The target is the bacterial lasso peptide biosynthesis B2 protein.

Target sequence: MDNAMDAPTTPLPMTTKLRIAARVWLSFLRVVLRDPREPLPQFVARLGRVAPQRTERIAPIRLKGAVLRILRLGPWRPTCLANALVLYRLLHEQGDPAELVIGLPLAARDHQAHAWVELDGQDLGPFPGRQHSALARFS

Starting nanobody, numbered sequentially along the chain: QVQLQESGGGLVQAGGSLRLSCKASGITGPFDAMTWYRQAPGKERELVALITIEGDIKTVDSVKGRFTISRDNVQNTVYLEMNNLKPEDTAVYYCNAFDFNIWREYWGQGTQVTVSS

Folding the sequences together gives this model.
Amino acid sequence: MDNAMDAPTTPLPMTTKLRIAARVWLSFLRVVLRDPREPLPQFVARLGRVAPQRTERIAPIRLKGAVLRILRLGPWRPTCLANALVLYRLLHEQGDPAELVIGLPLAARDHQAHAWVELDGQDLGPFPGRQHSALARFS
Amino acid sequence: QVQLQESGGGLVQAGGSLRLSCKASGITGPFDAMTWYRQAPGKERELVALITIEGDIKTVDSVKGRFTISRDNVQNTVYLEMNNLKPEDTAVYYCNAFDFNIWREYWGQGTQVTVSS
């Protein structure tokens, strides 16, 4: 498969868009229904243990964009962690060994800890972490 | 209700040393990360050093080799040993504690460190 950054610019078929939307919402439900008594590292490991999907692999940058657009359609305002966990799950569903990264801000006003996804050393966000110092990585 | 209390700040001559402490109360378990930030007049609050529950340490380049962070998980206390202090280290130093399982962070009220030349 091609590198995620070399993905074609051709529009995705409607059936593929609907499948991605279904995957995004199912993954979001897994995140929202997380038992907070389960430690986050264990939840992330479990979220990434998914059987490979037999669907066409989608460039990770396109998946990032899809996660952002689709989650915006609902009445919710998902946190940076929720967005990152959804992208993390979708990447693992297609065999991409993404990491979830948690970091603290380098410069804080009333700032918060932040979560993002990395794949092959590249920050995929969906909200980038380049103004944060990583404190933990999970896969 | 978690509360963080910083102590150990004060006035010191350039080249001197201080030891900051931050004690967490109102919780029985250790935090996933404890961090020192500082805010100089007219500047944004910037990260200085962090230490995770596993003992991993990250220190910003401007204080590397001069500042040492450590923690005592039994007493829920984090320390910052500051050596070879410089006037540019003058700031209010803030303690931060983070529990990533419930996605909560807590801030102390800050302690003033003043380094005179």
């Amino acid at each position: 498969m091609d590198n995620a950054m070399d993905a074609p610019t051709t529009p995705l078929p409607m059936t593929t868009k609907l499948r991605i939307a279904a995957r995004v919402w199912l993954s979001f439900l897994r995140v929202v229904l997380r038992d907070p008594r389960e430690p986050l590292p264990q939840f992330v490991a479990r979220l990434g243990r998914v059987a490979p999907q037999r669907t066409e692999r989608i460039a990770p940058i396109r998946l990032k964009g899809a996660v952002l657009r689709i989650l915006r359609l609902g009445p919710w305002r998902p946190t940076c962690l929720a967005n990152a966990l959804v992208l993390y799950r979708l990447l693992h569903e297609q065999g991409d060994p993404a990491e979830l990264v948690i970091g603290l801000p380098l410069a804080a006003r009333d700032h918060q800890a932040h979560a993002w996804v990395e794949l092959d050393g590249q920050d995929l966000g969906p909200f980038p972490g380049r103004q944060h110092s990583a404190l933990a990585r999970f896969s | 209700q978690v509360q963080l209390q910083e102590s150990g700040g004060g006035l010191v001559q350039a080249g001197g040393s201080l030891r900051l402490s931050c004690k967490a109360s109102g919780i029985t378990g250790p935090f996933d990360a404890m961090t020192w930030y500082r805010q100089a007049p007219g500047k944004e609050r910037e990260l200085v050093a962090l230490i995770t529950i596993e003992g991993d340490i990250k220190t910003v380049d401007s204080v590397k080799g001069r500042f040492t962070i450590s923690r005592d998980n039994v007493q829920n206390t984090v320390y910052l040993e500051m050596n070879n202090l410089k006037p540019e280290d003058t700031a209010v130093y803030y303690c931060n504690a983070f529990d990533f399982n419930i996605w909560r962070e807590y801030w102390g009220q800050g302690t003033q460190v003043t380094v005179s030349s």

Every structure and outcome here is a computed prediction, and none has been tested in the lab.

## Lys58→Pro

Swapping Lys58→Pro in the nanobody's CDR2 lowers predicted affinity. Lys58 rests against the target's Ala134 and hydrogen-bonds to its backbone. Proline has neither the reach nor a hydrogen-bond donor, and it makes no lasting contact. The binder's Phe98 also slips off target Leu104. The starting design remains the baseline.

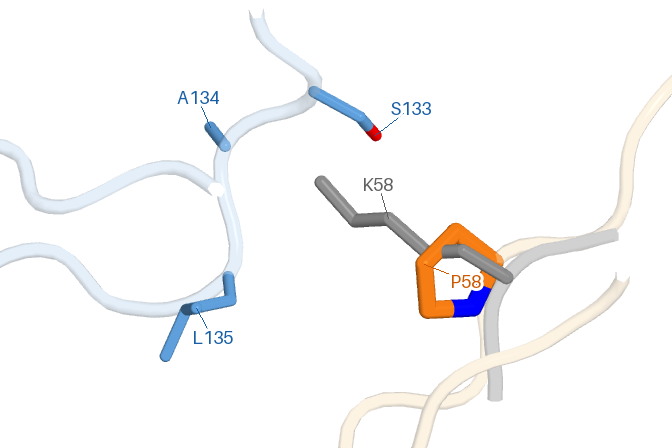
Lys58→Pro beside target Ser133, Ala134 and Leu135, with the old side chain gray, the new one orange and the target's residues blue. Only one of the repeated predictions is pictured each time, with dashes for its possible hydrogen bonds; a bond that most other predictions lack is treated as absent in the text.

## Trp103→Arg

With Trp103→Arg in CDR3, the mutant is far less likely to bind, by the model. Tryptophan sits in a largely nonpolar pocket formed by the target's Leu81, Ile102, Ala113, His114 and Ala115. The arginine mutant cannot be placed reliably on the target, probably because a charged group is costly to bury there.

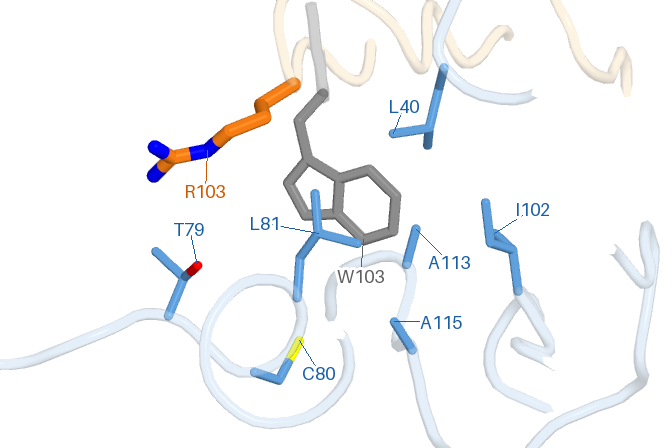
Trp103→Arg, overlaid on the baseline pose, near target Leu81, Ile102, Ala113 and Ala115.

## Asn96→Leu, Phe98→Arg and Phe100→Leu

Three CDR3 swaps, Asn96→Leu, Phe98→Arg and Phe100→Leu, together decrease predicted affinity sharply. In the baseline, Asn96 only grazes target Leu104, while Phe98 covers Leu104 and Ala113, and Phe100 lies against Leu40, Ile102, Leu135, Ala136 and Phe138. No convincing complex emerges for the mutant. Losing two rings from this greasy surface and adding a charge is a plausible cause, though the swaps cannot be separated.

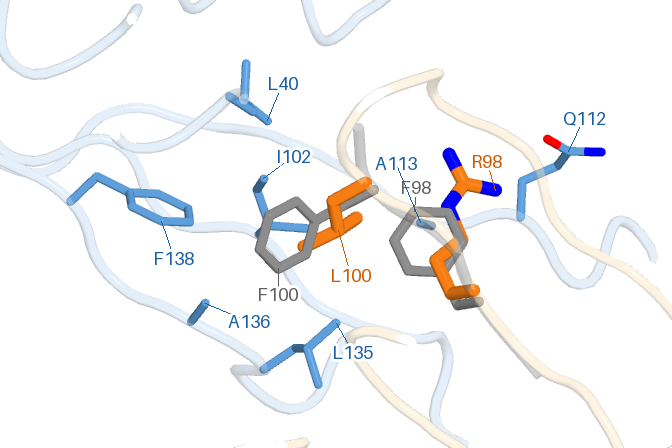
Phe100→Leu and Phe98→Arg among target Leu40, Ile102, Ala113, Leu135 and Phe138.

## Thr35→Asp

Thr35→Asp in CDR1 is computed to be unfavorable. Both side chains touch the target's Leu104, but aspartate brings a negative charge that a leucine cannot compensate. Elsewhere, the binder's Lys58, Phe98 and Trp107 lose their packing against target Ala134, Leu104 and Ala108, respectively.

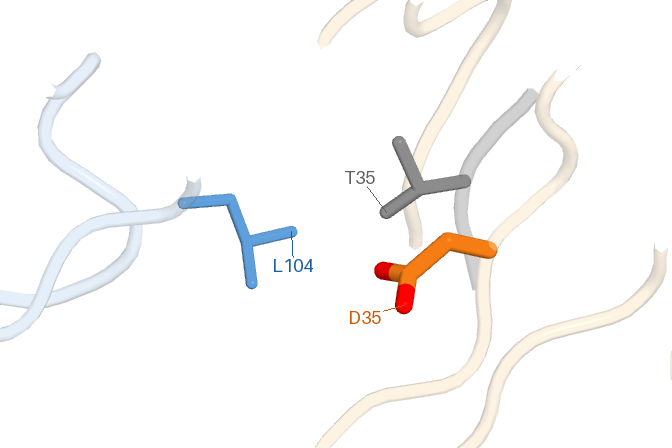
Thr35→Asp next to target Leu104.

## Asn101→Asp

The modelled interface deteriorates with Asn101→Asp in CDR3. Aspartate keeps the hydrogen bonds to target Arg34 and the Leu40 backbone, still leans on Pro39, and adds a salt bridge to Arg34. The local contacts therefore don't explain the result. Farther away, the binder's Lys58 and Phe98 lose packing on target Ala134 and Leu104.

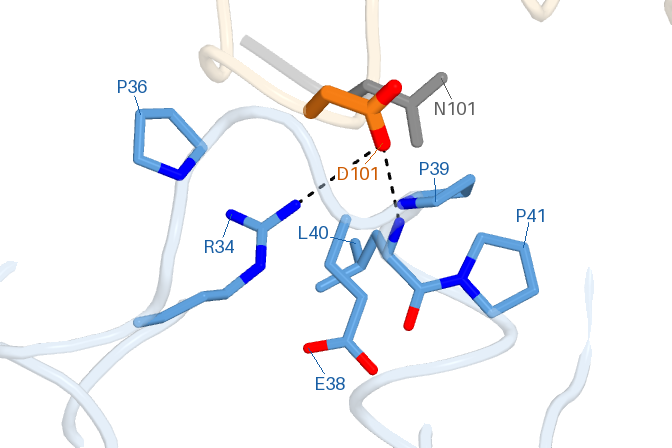
Asn101→Asp beside target Arg34, Pro39 and Leu40.

## Ala33→Ser and Phe100→Arg

Predicted affinity is lower for the mutant combining Ala33→Ser in CDR1 with Phe100→Arg. Serine touches target Leu135 just as alanine does. Arginine reaches Pro41 and Phe138 on the target but gives up Leu40, Ile102, Leu135 and Ala136. That retreat from the hydrophobic patch looks like the larger cost, although neither swap is tested alone.

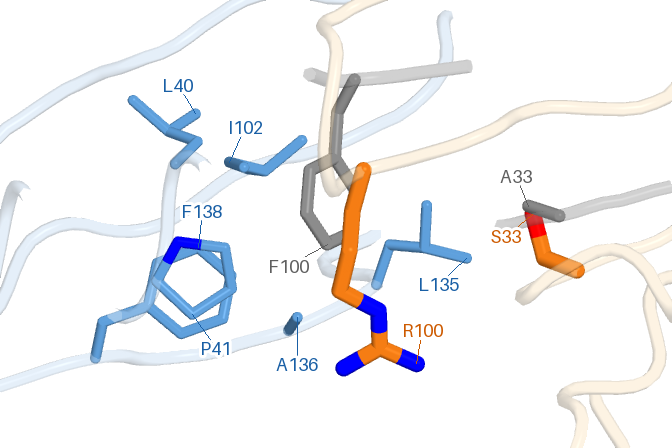
Phe100→Arg and Ala33→Ser with target Leu40, Pro41, Ile102, Leu135 and Phe138.

## Thr52→Leu and Lys58→Tyr

Pairing Thr52→Leu with Lys58→Tyr in CDR2 is computed to be strongly unfavorable. Baseline Thr52 just brushes target Leu135, and Lys58 bonds to the backbone of Ala134. Two bulkier side chains might crowd this strand of the target, but with no dependable pose for the mutant, that is only a guess.

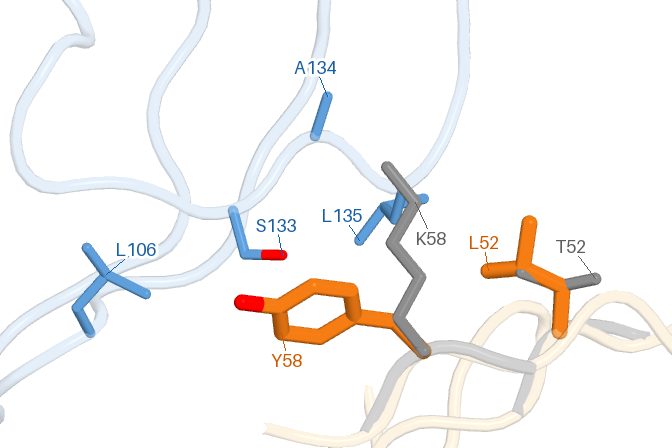
Lys58→Tyr and Thr52→Leu, overlaid on the baseline pose, near target Ser133, Ala134 and Leu135.

## Phe100→Asn and Glu105→Asn

With Phe100→Asn and Glu105→Asn in CDR3, predicted affinity decreases. The small, polar Asn100 only skims the patch that phenylalanine fills, and Asn105 trades packing on target Gln112 for a few glancing contacts. The binder's Phe98 picks up target Ile102 and Leu135, and Trp103 picks up Leu40, but this apparently does not make up the loss.

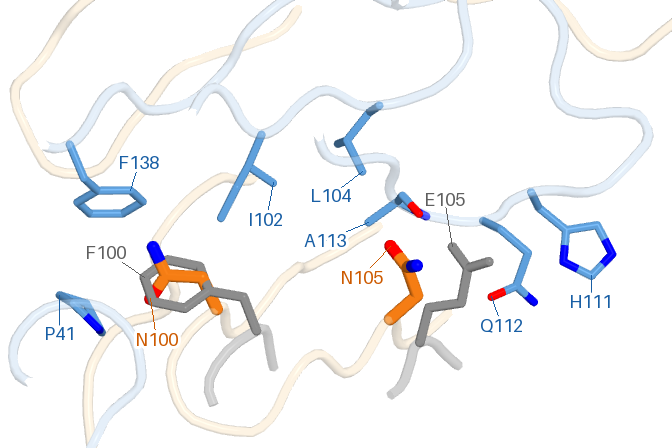
Phe100→Asn and Glu105→Asn near target Ile102, Gln112, Ala113 and Phe138.

## Leu50→Tyr and Glu105→Asp

Leu50→Tyr in CDR2, together with Glu105→Asp, improves the modelled interface. Leucine touches only Leu135 on the target. Tyrosine spans Leu104 and Leu135 and hydrogen-bonds to the backbone of Ala134, a residue the binder's Lys58 now lets go of. The shorter Asp105 loses target Gln112 and finds no regular partner, so tyrosine, with both a ring and a hydroxyl, is the likelier source of the gain. This mutant becomes the baseline.

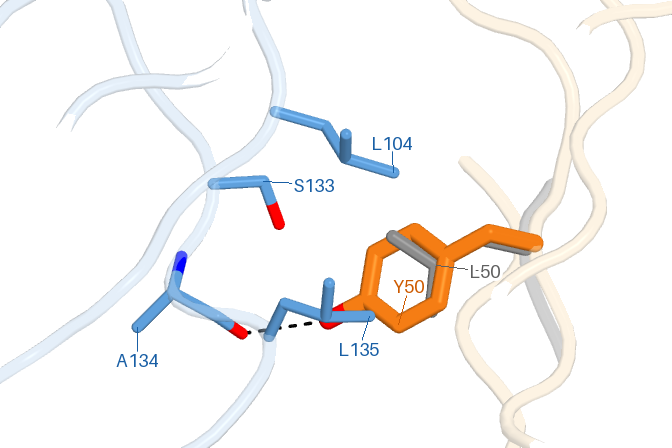
Leu50→Tyr against target Leu104, Ala134 and Leu135.

## Tyr50→Leu and Trp103→Phe

A mutant carrying Tyr50→Leu and Trp103→Phe is less likely to bind than the new baseline, by the model. Phenylalanine touches the same pocket residues as tryptophan, whereas Leu50 loses target Leu104 and the hydrogen bond to Ala134. The binder's Phe100 also leaves target Leu40. The contacts point mainly to position 50, without clearing the smaller ring at 103.

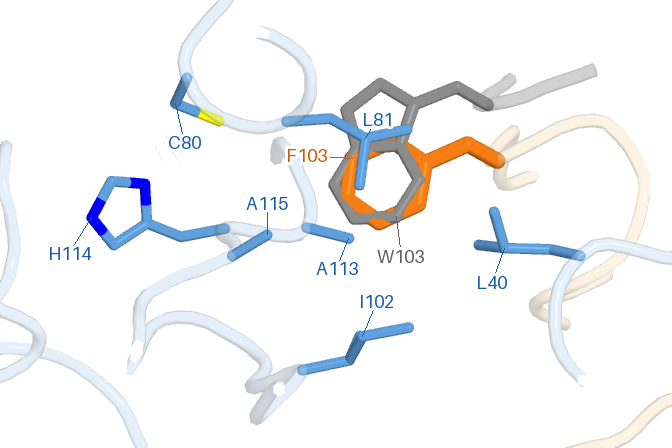
Trp103→Phe among target Leu81, Ile102, Ala113, His114 and Ala115.

## Tyr50→Lys, Phe98→Tyr and Asn101→Pro

Predicted affinity is much lower with Tyr50→Lys, Phe98→Tyr and Asn101→Pro, and the model settles on no clear binding mode. Each swap carries a risk. Lysine puts a charge where a ring covers two target leucines, Tyr98 adds a hydroxyl near target Ala113, and proline constrains a stretch of CDR3 that hydrogen-bonds to target Arg34 and Leu40.

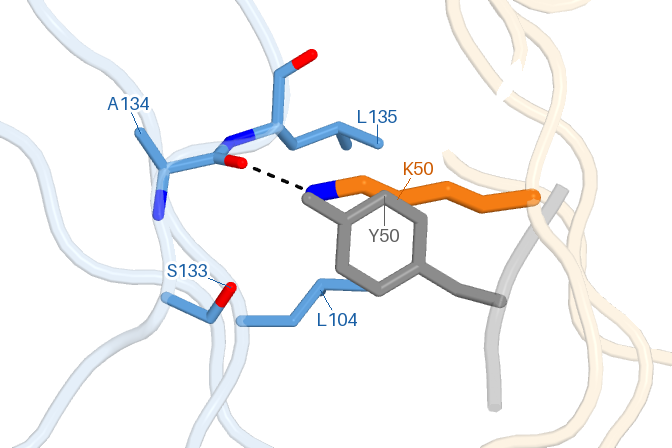
Tyr50→Lys near target Leu104, Ala134 and Leu135.

## Thr35→Val and Tyr50→Ile

The combination of Thr35→Val and Tyr50→Ile is computed to be unfavorable. Valine preserves threonine's contact with target Leu104. Isoleucine touches Leu104 too, but loses Leu135 and cannot bond to Ala134, although the binder's Lys58 resumes that job. This again suggests that position 50 benefits from tyrosine's reach and hydroxyl.

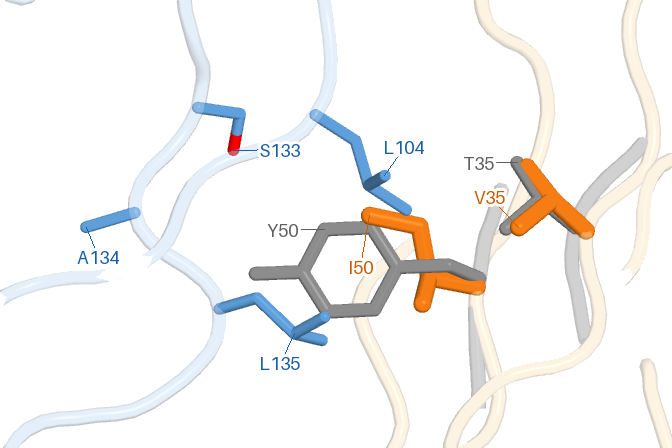
Tyr50→Ile and Thr35→Val beside target Leu104, Ala134 and Leu135.

## Ala33→Tyr, Thr35→Leu and Phe100→Leu

The modelled interface deteriorates badly under Ala33→Tyr, Thr35→Leu and Phe100→Leu. Tyr33 adds target Ile102 to its contact with Leu135, and Leu35 stays on Leu104, but Leu100 reaches only Leu40 and Pro41. Meanwhile, the binder's Tyr50 loses target Leu104 and its bond to Ala134. The enlarged CDR1 side chains may be displacing their neighbors while leucine underfills the patch at position 100.

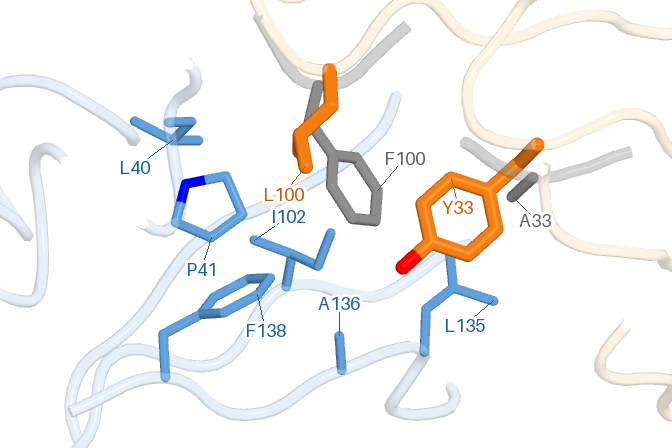
Phe100→Leu and Ala33→Tyr with target Leu40, Pro41, Ile102 and Leu135.

## Asn101→Tyr

On its own, Asn101→Tyr decreases predicted affinity steeply. Tyrosine keeps the backbone bond to target Arg34, lies along Pro36 through Pro39, and bonds to the backbones of Pro36 and Arg37. What it gives up is asparagine's hydrogen bond to the Leu40 backbone. That bond may help seat CDR3, but the contacts alone hardly account for so large a drop.

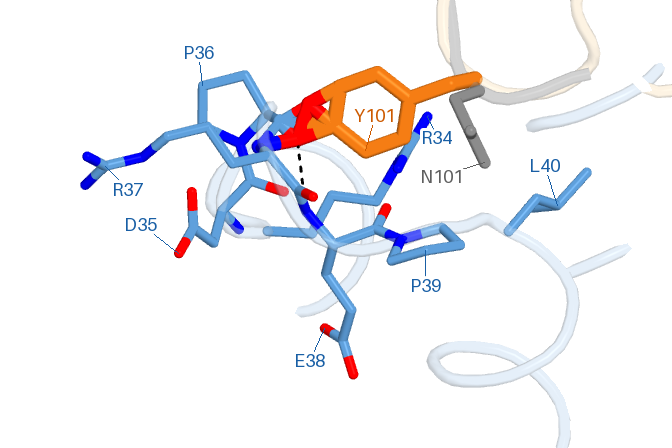
Asn101→Tyr along the target segment from Arg34 to Leu40.

## Phe100→Met

Predicted affinity increases with the single swap Phe100→Met. Methionine keeps target Leu40, Ile102 and Phe138, adds Pro41, and releases Leu135 and Ala136. The binder's Phe98 now covers Leu135, and Tyr50 gains a hydrogen bond to target Ser133, while Thr35 leaves Leu104. A long, flexible, nonpolar chain seems to fit the patch while leaving room for its neighbors. Met100 joins the baseline.

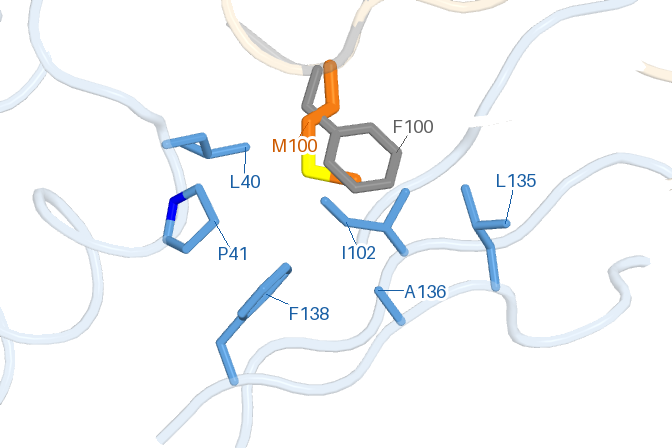
Phe100→Met among target Leu40, Pro41, Ile102 and Phe138.

## Lys58→Asp and Phe98→Tyr

Lys58→Asp with Phe98→Tyr leaves the nanobody much less likely to bind, by the model. Asp58 forms a hydrogen bond to target Ser133, which lysine only grazes. Tyr98 holds on to target Ala113 and Leu135 but lacks the Leu104 contact that Phe98 makes in the current baseline. Burying a hydroxyl among nonpolar residues could be costly, though the charge reversal at 58 may contribute too.

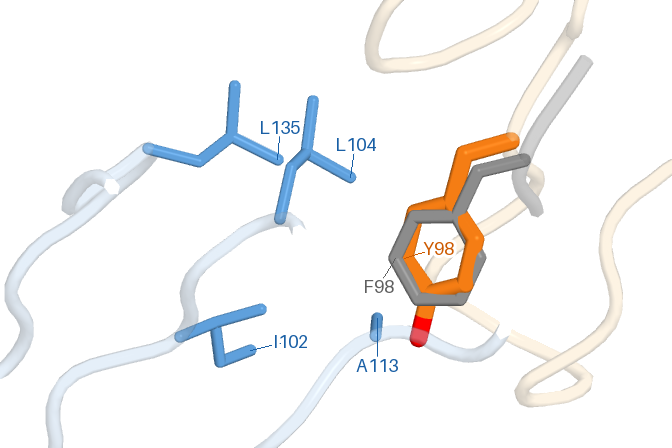
Phe98→Tyr near target Ile102, Leu104, Ala113 and Leu135.

## Asp56→Arg, Trp103→Phe and Asp105→Met

Predicted affinity is higher with Asp56→Arg in CDR2 plus Trp103→Phe and Asp105→Met. Neither aspartate has a stable partner on the target. Arg56 now hydrogen-bonds to the backbone of target Leu135, and Met105 lies against Pro105, Gln112 and Ala113. Phe103 still occupies the pocket, though without tryptophan's current contact to target Leu40, and Tyr50 loses its bond to Ser133. The two newly engaged positions plausibly supply the gain, so phenylalanine may simply be tolerated. All three swaps are kept.

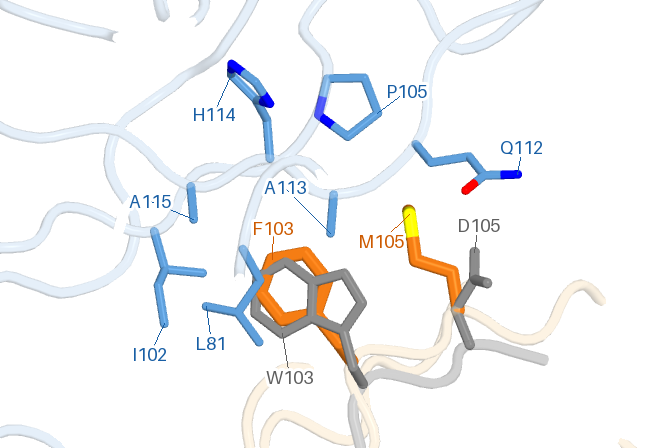
Trp103→Phe and Asp105→Met with target Leu81, Ile102, Pro105, Gln112 and Ala113.

## What the target asks of a binder

The best design carries Leu50→Tyr, Asp56→Arg, Phe100→Met, Trp103→Phe and Glu105→Met. Its predicted affinity is far higher than that of the starting nanobody, and its interface is modelled with confidence.

Final sequence: QVQLQESGGGLVQAGGSLRLSCKASGITGPFDAMTWYRQAPGKERELVAYITIEGRIKTVDSVKGRFTISRDNVQNTVYLEMNNLKPEDTAVYYCNAFDMNIFRMYWGQGTQVTVSS

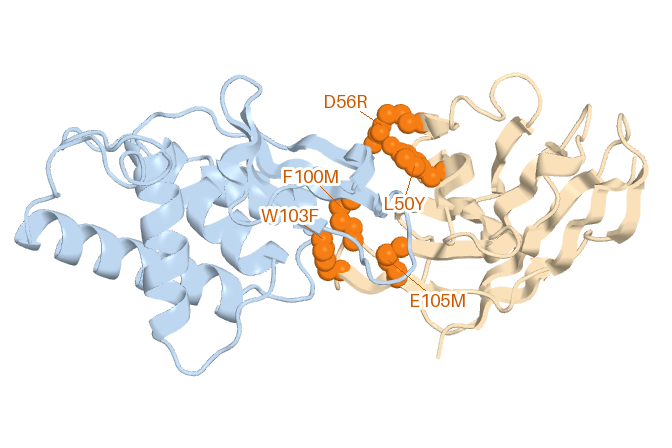
The final complex, with the target pale blue, the binder pale orange and the side chains that differ from the start as orange spheres.

The predictions favor a nonpolar CDR3 face. They support phenylalanine at binder position 98, over the target's Ile102, Leu104 and Leu135, and methionine at 100, against Leu40, Pro41 and Phe138. Position 103 suits an aromatic ring in the pocket by target Leu81 and Ala115, and methionine at 105 extends the covered surface.

Around this core, the favored polar contacts go largely to the target's backbone. The binder's Tyr50 bonds to Ala134 while covering two leucines, Arg56 bonds to Leu135, and Asn101 bonds to Leu40. Framework residues Tyr37, Arg45 and Leu47, never varied here, hold the target's Pro105, Ala108 and Leu106 in the same way.

The predictions disfavor aspartate at binder position 35, arginine at 103, and aspartate or tyrosine at 101. With less certainty, since these come in combinations, they also disfavor polar groups at 98 or 100, leucine at 100, added bulk at 33 and 35, and replacing Tyr50. An extra salt bridge or a wider footprint does not by itself raise predicted affinity, and the better designs keep the hydrophobic patches covered and their polar edges paired.